Antibody Fv mutants against a bacterial sensory rhodopsin transducer

Target, the sensory rhodopsin transducer: MIEREEMNMNGNKSWFIVDGYRPPVEKGGADDYVGHECIMVLNCNDEDAHVEIDVYFADREPVLGLPLTVPARRVKAFRTNDQTVFGELELGIGRQYSLNIRSDVDVVVQYGRLDINQDNMAYMATLGYPG

Starting Fv: VH: EVQLVQSGAEVKKPGESLKISCKGSGYDEYVYLIGWVRQMPGKGLEWMGDILVNVSSITYSEKFKVQVTISADKSISTAYLQWSSLKASDTAMYYCARRPGPFRLREGDDKEYWGQGTLVTVSS VL: DIVMTQTPLSLSVTPGQPASISCRSSQSSSDSHWGPYRHWYLQKPGQSPQLLIYKASNRASGVPDRFSGSGSGTDFTLKISRVEAEDVGVYYCSQQIDQRLTFGQGTKVEIK

This is the structural model for those sequences.
Amino acid sequence: MIEREEMNMNGNKSWFIVDGYRPPVEKGGADDYVGHECIMVLNCNDEDAHVEIDVYFADREPVLGLPLTVPARRVKAFRTNDQTVFGELELGIGRQYSLNIRSDVDVVVQYGRLDINQDNMAYMATLGYPG
Amino acid sequence: EVQLVQSGAEVKKPGESLKISCKGSGYDEYVYLIGWVRQMPGKGLEWMGDILVNVSSITYSEKFKVQVTISADKSISTAYLQWSSLKASDTAMYYCARRPGPFRLREGDDKEYWGQGTLVTVSS
Amino acid sequence: DIVMTQTPLSLSVTPGQPASISCRSSQSSSDSHWGPYRHWYLQKPGQSPQLLIYKASNRASGVPDRFSGSGSGTDFTLKISRVEAEDVGVYYCSQQIDQRLTFGQGTKVEIK
């Protein structure tokens, strides 16, 4: 068996999402699909995860330490326009930003984006980069 | 350096409304809490609640949850404590305090700052 | 409901002598990893409270090294190795769980 760097059984305490981008909001055909981003934080632990989100921008000062709680043995999914997470912080439609998502217990972080600005809708998802 | 300046002393009658303020100074890229603490004459400190300023997320002590409203105006770095109808038992000193964010995941940013206090007197 | 109980409630100390204040929490933790954290505050006569000790044993900036904090579980202690005239006031312990605070009743320290 080849030895490798051990990854914690429940994830990591620091995650990076580098290519954040809020697609323009646009109604599609009869199904009303809306472009969006979704972030998911998976907590497999028996304790609540206390998470801080740092937001970095290309053209202004960052906002650091936005709090989020993910209950024990739950996943929390939220969109990047969710005011319960970001308050009045505007990430900017069509603008790039990055996140550092930090937790007091090990978690797993995923980012997804649905872009509907063309007839062939585009969806991408990636795990965050663990630190 | 961060300074917290509270609004001046108030003398009010029962049934009147009141809104007192706590203005911060200085820039900070970190989110922070502004908390309110009551001290009745000759008594100890009681935490009333706080607000996470950038998100406007409020946590109240159960004792004070229906008695006061906590709010903030981020554009002027000011937090507020408000009563819709004062009672004589609201006579007290009220302090605001700035604390780091609730989880303190970053080392070395645990500084606290306290306002000078606002004396509220409610009497007929 | 968390209750913080301080002992003693009043303390009269000869200058230069040590002093010790105890605090007991009715509950040490909840389901959270975040806390409980224990803090100590001093309110000098006519002044706002000031943070003295945070997270059980760390002195806040500018606090003399004659102040020390210790403890674990539900029991915590503030010690002053040599009480000075400027140390008079009311000392409060507190417990922080997430963003919620609970204060003890206070211990009045006087010089005598």

Binder residues carry H: for the heavy chain or L: for the light, numbered sequentially along each; target residues have no prefix. Every structure and binding effect here is computed, not measured.

The site centres on the target strand from Val63 to Thr69. In the starting model, CDR-H1 makes backbone hydrogen bonds with Leu64, and CDR-H2 rests on Leu66 and Pro67. CDR-H3 reaches from Pro67 across to His50, Glu52 and Asp104, while CDR-L1 touches Asp104 and Val105. Each mutant is compared with its parent, the best design so far.

Mutant 1. H:Tyr27 to His changes a CDR-H1 ring that lies against Glu61. The mutant is predicted to be about as good a binder as the parent, which stays. The histidine has no lasting contact, while H:Glu29 picks up Pro62 and H:Asn54 picks up Leu66. The tyrosine's contact appears minor or easily replaced.

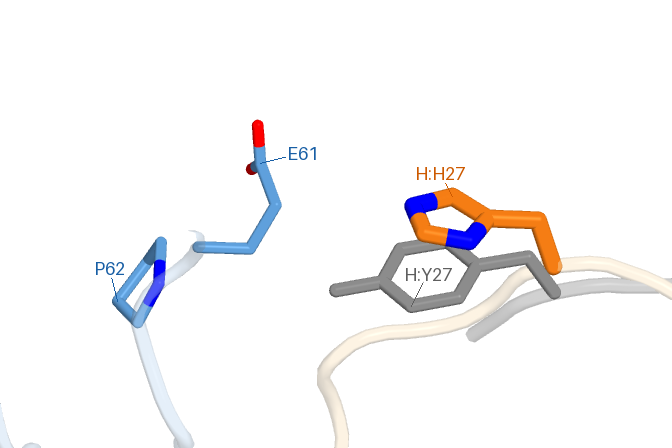
H:Tyr27 to His near Glu61 and Pro62, with the old side chain gray, the new one orange and target residues blue. Each close-up shows one of several predicted models, with close polar atoms joined by dashes; the discussion ignores those that don't recur across predictions.

Mutant 2. H:Ser57 to Arg lengthens a CDR-H2 residue with no stable target contact. Modelled in complex, the mutant seems a far stronger binder, and it becomes the parent. The arginine hydrogen-bonds to the backbone of Pro67 and Val85 and lies against both and Gly87. Its guanidinium group likely reaches carbonyls that serine cannot. Elsewhere, L:Asp98 gains a hydrogen bond to Thr69, and H:Tyr27 leaves Glu61.

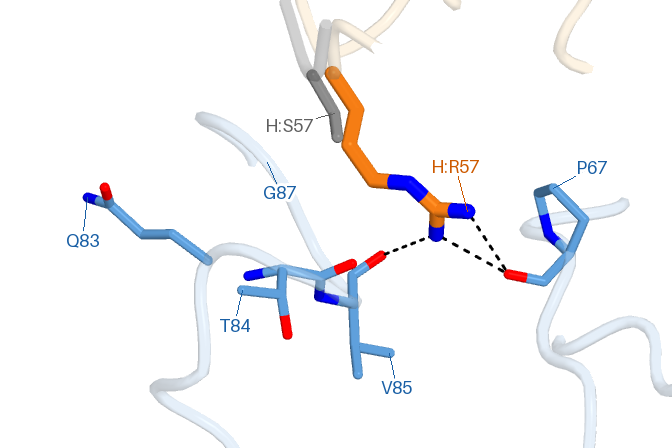
H:Ser57 to Arg among Pro67, Val85 and Gly87, with the old binder laid onto the new pose.

Mutant 3. H:Arg57 to Tyr replaces that backbone-binding side chain, and L:Trp34 to Tyr changes a CDR-L1 ring now resting on Glu47. The pair is expected to leave the Fv binding far less tightly, and is dropped. The model settles on no reliable placement, so new contacts cannot be read. Losing the arginine's hydrogen bonds is a plausible cause, but the mutations are not separated.

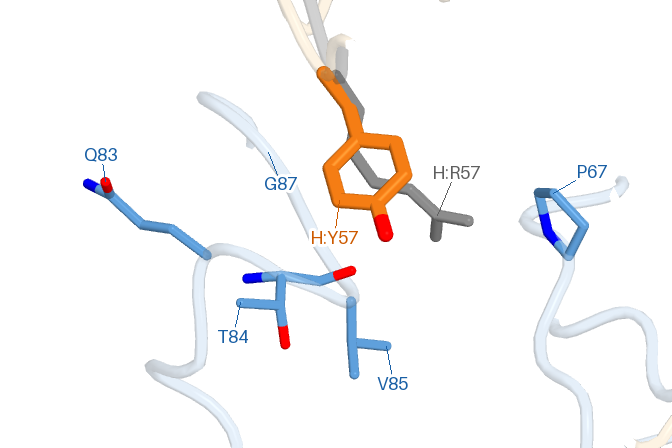
H:Arg57 to Tyr near Pro67, Val85 and Gly87, with the mutant laid onto the parent's pose.

Mutant 4. H:Pro102 to Val alters a CDR-H3 residue touching Pro67. In prediction, the mutant is roughly as good a binder as the parent, which is kept. Valine touches Pro67 too, suggesting that either small nonpolar side chain serves.

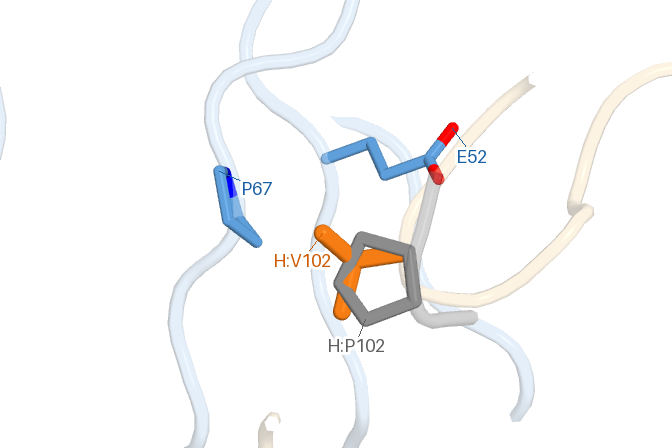
H:Pro102 to Val beside target Glu52 and Pro67.

Mutant 5. L:Asp98 to Tyr replaces the CDR-L3 residue hydrogen-bonded to Thr69. Modelled with the target, the mutant appears a weaker binder and is set aside. The tyrosine only grazes Pro67, Leu68 and Thr69, while L:Trp34 gains contact with Asp104. Such loose packing probably cannot repay the lost hydrogen bond.

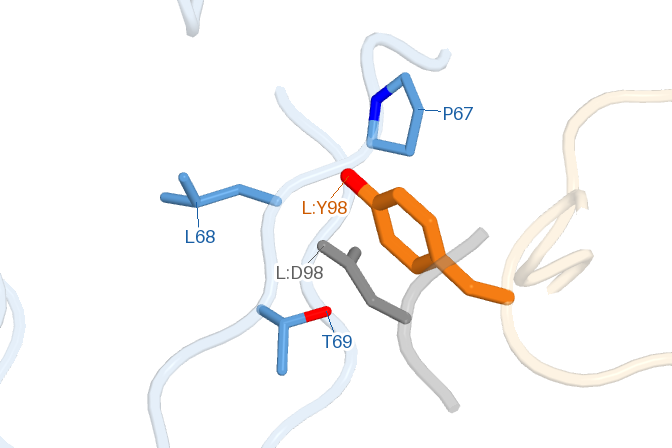
L:Asp98 to Tyr beside Pro67, Leu68 and Thr69.

Mutant 6. L:Trp34 to Tyr comes with L:Gly35 to Thr in CDR-L1; the tryptophan lies on Glu47, and the glycine has no regular partner. The pair is predicted to tighten binding, and both are carried forward. L:Tyr34 meets Thr69 and Pro71 and hydrogen-bonds to Lys76. L:Thr35 hydrogen-bonds to Asp48 through both backbone and side chain. L:His33 also gains a hydrogen bond to Arg74, while H:Leu105 leaves Ser103. The new polar network may explain the gain, though neither mutation can be credited alone.

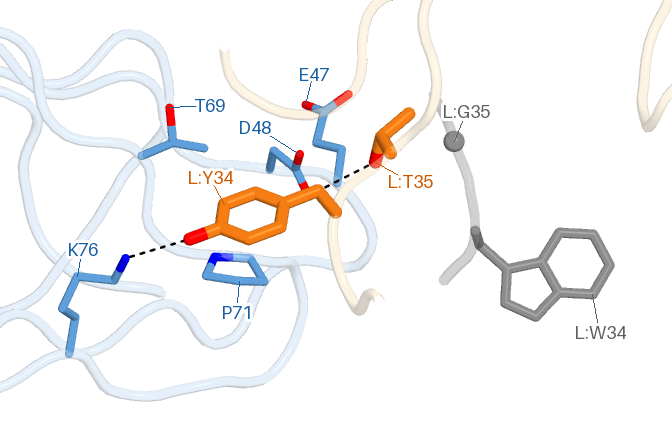
L:Trp34 to Tyr and L:Gly35 to Thr near Glu47, Asp48, Thr69, Pro71 and Lys76, with the old binder laid onto the new pose.

Mutant 7. H:Glu29 to Lys reverses the charge of a CDR-H1 residue lying against Leu64. The mutant is computed to be a better binder than the parent and replaces it. Lysine keeps the Leu64 contact, and the additions are in CDR-H3: H:Arg104 forms a salt bridge with Glu52, H:Arg106 forms one with Glu47, and H:Phe103 reaches Asp104. Positive charge may suit this acid-rich surface, but the lysine's own contacts do not explain the result.

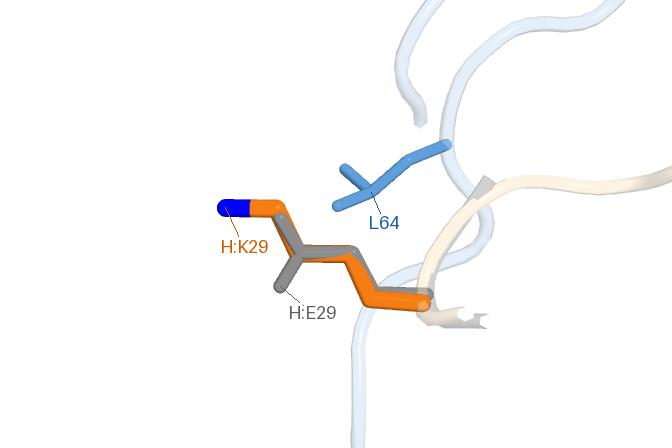
H:Glu29 to Lys beside Leu64.

Mutant 8. H:Val55 to His changes a CDR-H2 residue that nestles against Leu66 and Leu89 and shares a backbone hydrogen bond with Glu88. The modelled mutant seems a far weaker binder, so valine stays. Histidine retains those contacts and adds Val63, but CDR-H3 loses the contacts just gained, with H:Arg106 switching to Glu52. A larger, polar ring may fit poorly among the leucines.

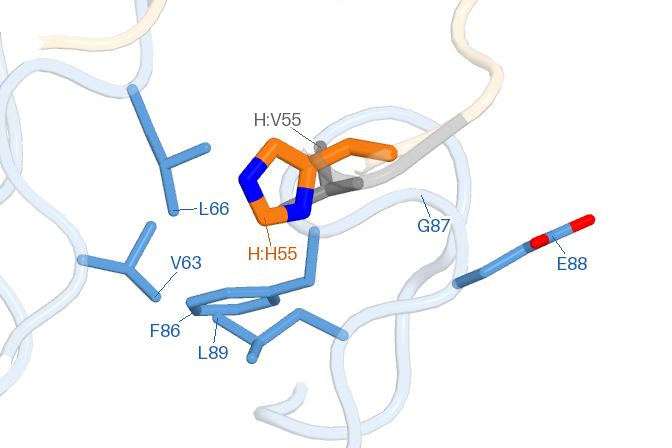
H:Val55 to His among Val63, Leu66, Glu88 and Leu89.

Mutant 9. H:Val31 to Arg is paired with H:Phe103 to Leu. The valine lies along Leu64 to Leu66, with a backbone hydrogen bond to Leu64; the phenylalanine covers His50, Glu52 and Arg102 to Asp104. Together the mutations are expected to loosen binding, and neither is kept. The arginine finds no stable contact, the leucine retains only Glu52 and Asp104, and H:Lys29 leaves Leu64. Lost packing in either loop could be responsible.

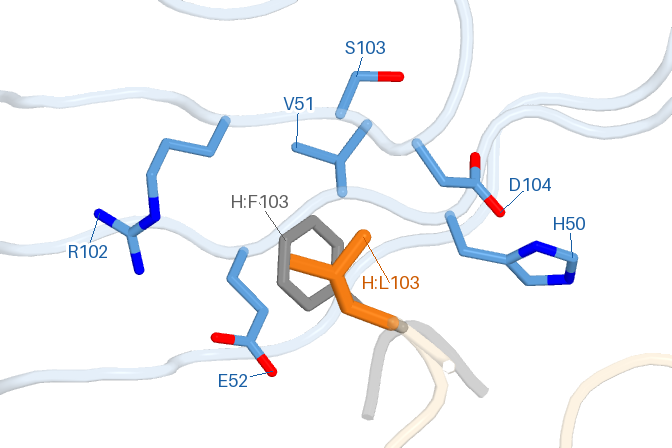
H:Phe103 to Leu near target His50, Glu52, Arg102, Ser103 and Asp104.

Mutant 10. H:Leu52 to Glu alters a CDR-H2 residue resting on Pro67. The mutant is predicted to be a far worse binder than the parent and is discarded. Glutamate still touches Pro67, but the Fv shifts: H:Arg57 loses its packing against Pro67 and Thr84, and H:Pro102 leaves His50. A new salt bridge joins H:Arg106 to target Glu52. The likely cost is a carboxylate shielded from water against a nonpolar ring.

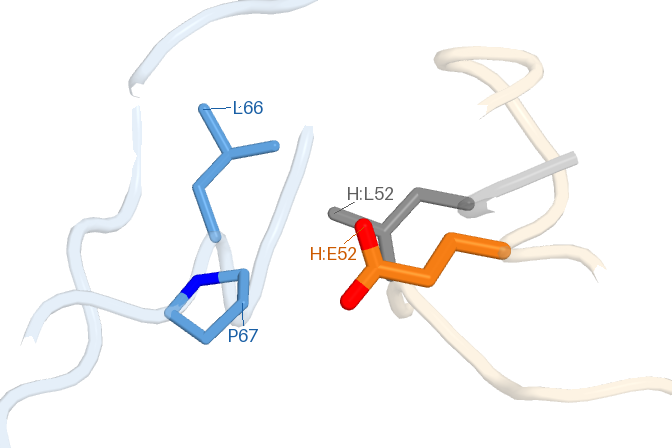
H:Leu52 to Glu beside Leu66 and Pro67.

Mutant 11. H:Val55 to Asn returns to the residue against Leu66 and Leu89. In the modelled complex, the mutant looks a much weaker binder, and the parent stands. Asparagine keeps Leu89 and the Glu88 backbone bond and adds a hydrogen bond to the Phe86 backbone, but loses Leu66. H:Pro102 and H:Phe103 trade contacts with His50, Glu52 and Arg102 for Pro67 and Leu68. As with histidine, a polar group seems ill suited to this hydrophobic patch, even with an added hydrogen bond.

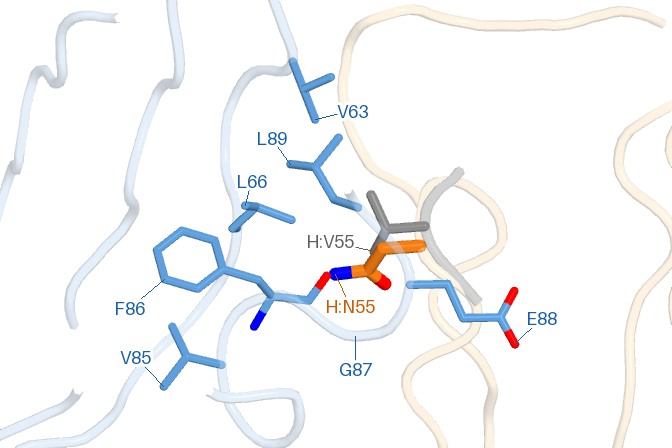
H:Val55 to Asn among Leu66, Phe86, Glu88 and Leu89.

Mutant 12. H:Tyr30 to Arg changes a CDR-H1 ring on Leu64, and H:Arg57 to Met changes the residue bonded to the Pro67 and Val85 backbone. The pair is computed to leave binding far less tight and is rejected. Methionine lies along Thr84 to Gly87 without hydrogen bonds. H:Arg30 keeps Leu64 and forms a salt bridge with Glu52, but sits near the like-charged Arg102. H:Lys29 loses Leu64, and H:Val55 loses Leu89. Missing hydrogen bonds and charge repulsion may both contribute.

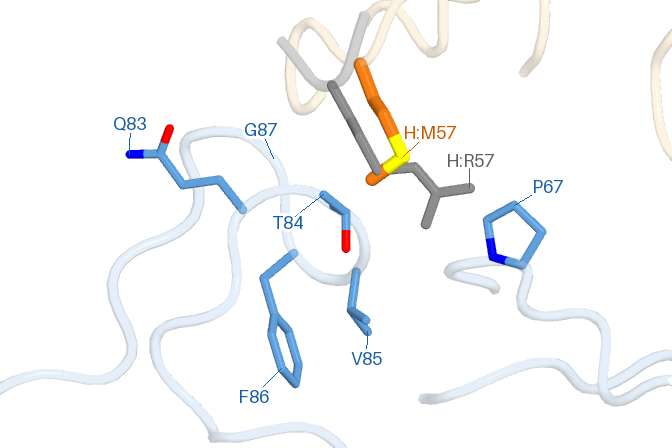
H:Arg57 to Met near Pro67 and the stretch from Gln83 to Gly87.

Mutant 13. H:Arg57 to Lys alone changes the same backbone-bonded residue, which also touches Thr84 and Gly87. By prediction, the mutant is a worse binder than the parent, so arginine remains. Lysine touches only Thr84 and Val85 and makes neither hydrogen bond. Positive charge alone appears insufficient; bridging separate carbonyls probably takes the broad guanidinium group.

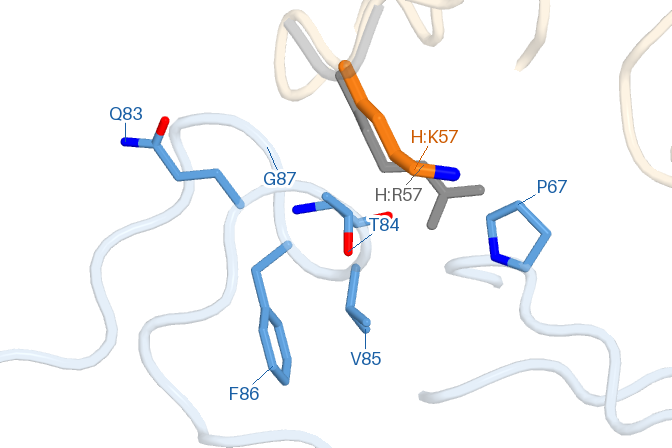
H:Arg57 to Lys near Pro67, Thr84, Val85 and Gly87.

Mutant 14. H:Leu52 to Val shortens the side chain on Pro67. Modelled on the target, the mutant seems little different as a binder, and leucine is retained. Valine merely brushes Leu66. The leucine's contact thus looks dispensable, which suggests that glutamate's penalty comes from its charge.

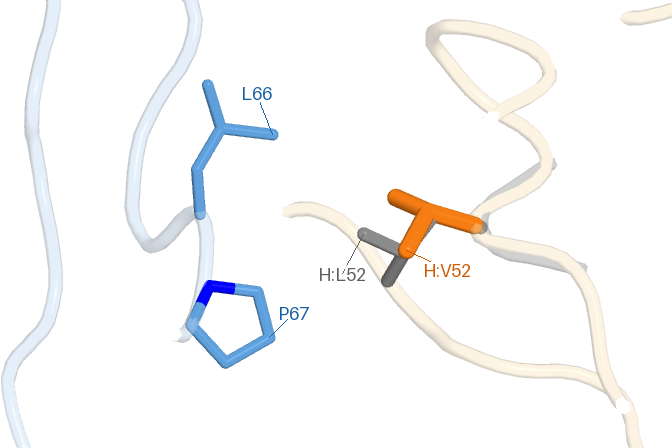
H:Leu52 to Val beside Leu66 and Pro67.

Mutant 15. L:Tyr37 to Leu replaces a CDR-L1 residue that lies against His50 and hydrogen-bonds to it. The mutation is expected to leave binding about as tight, and the parent is unchanged. Leucine keeps the packing without the bond, which apparently adds little. H:Pro102 and H:Phe103 trade contacts as in mutant 11, so that exchange alone is unlikely to explain the loss there.

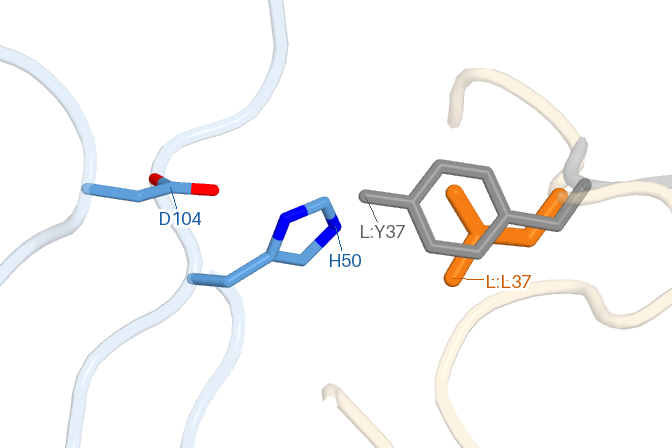
L:Tyr37 to Leu near His50 and Asp104.

Mutant 16. L:Tyr34 to Gly removes the side chain that meets Thr69, Pro71 and Lys76. The mutant is predicted to be about as good a binder as the parent, which stays. Glycine only skims Glu47, and CDR-H3 makes the same exchange again. The gain in mutant 6 may therefore owe more to L:Thr35, or to removing the tryptophan, than to the tyrosine's contacts.

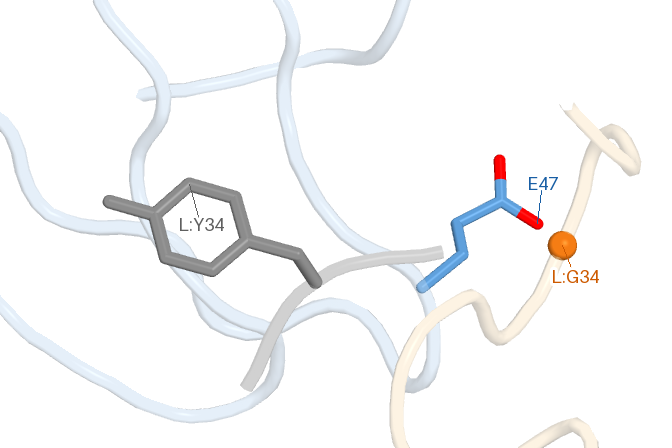
L:Tyr34 to Gly near Glu47, with the old binder laid onto the new pose.

The best design overall is mutant 7, carrying H:Glu29 to Lys, H:Ser57 to Arg, L:Trp34 to Tyr and L:Gly35 to Thr. It is predicted to bind far better than the start, and its interface is modelled with confidence.

Final Fv: VH: EVQLVQSGAEVKKPGESLKISCKGSGYDKYVYLIGWVRQMPGKGLEWMGDILVNVSRITYSEKFKVQVTISADKSISTAYLQWSSLKASDTAMYYCARRPGPFRLREGDDKEYWGQGTLVTVSS VL: DIVMTQTPLSLSVTPGQPASISCRSSQSSSDSHYTPYRHWYLQKPGQSPQLLIYKASNRASGVPDRFSGSGSGTDFTLKISRVEAEDVGVYYCSQQIDQRLTFGQGTKVEIK

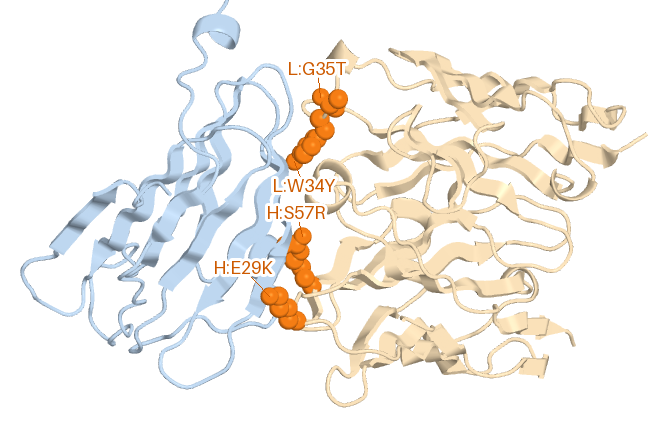
The whole final complex, with the target pale blue, the binder pale orange and side chains that differ from the start as orange spheres.

Against this target, the predictions favor an interface anchored by CDR-H2: arginine at H:57 to bridge the Pro67 and Val85 backbone, compact nonpolar valine at H:55 against Leu66 and Leu89, and leucine or valine at H:52. They prefer lysine to glutamate at H:29, and aspartate to tyrosine at L:98, facing Thr69. On the evidence of paired mutations only, they also favor H:Val31 along the Leu64 strand, H:Phe103 over His50 and Glu52, and L:Thr35 at Asp48. H:27, H:102, L:34 and L:37 tolerate the single mutations tried. The changes to avoid, by these predictions, are a polar side chain at H:55, an acid at H:52 and replacement of H:Arg57, even by lysine.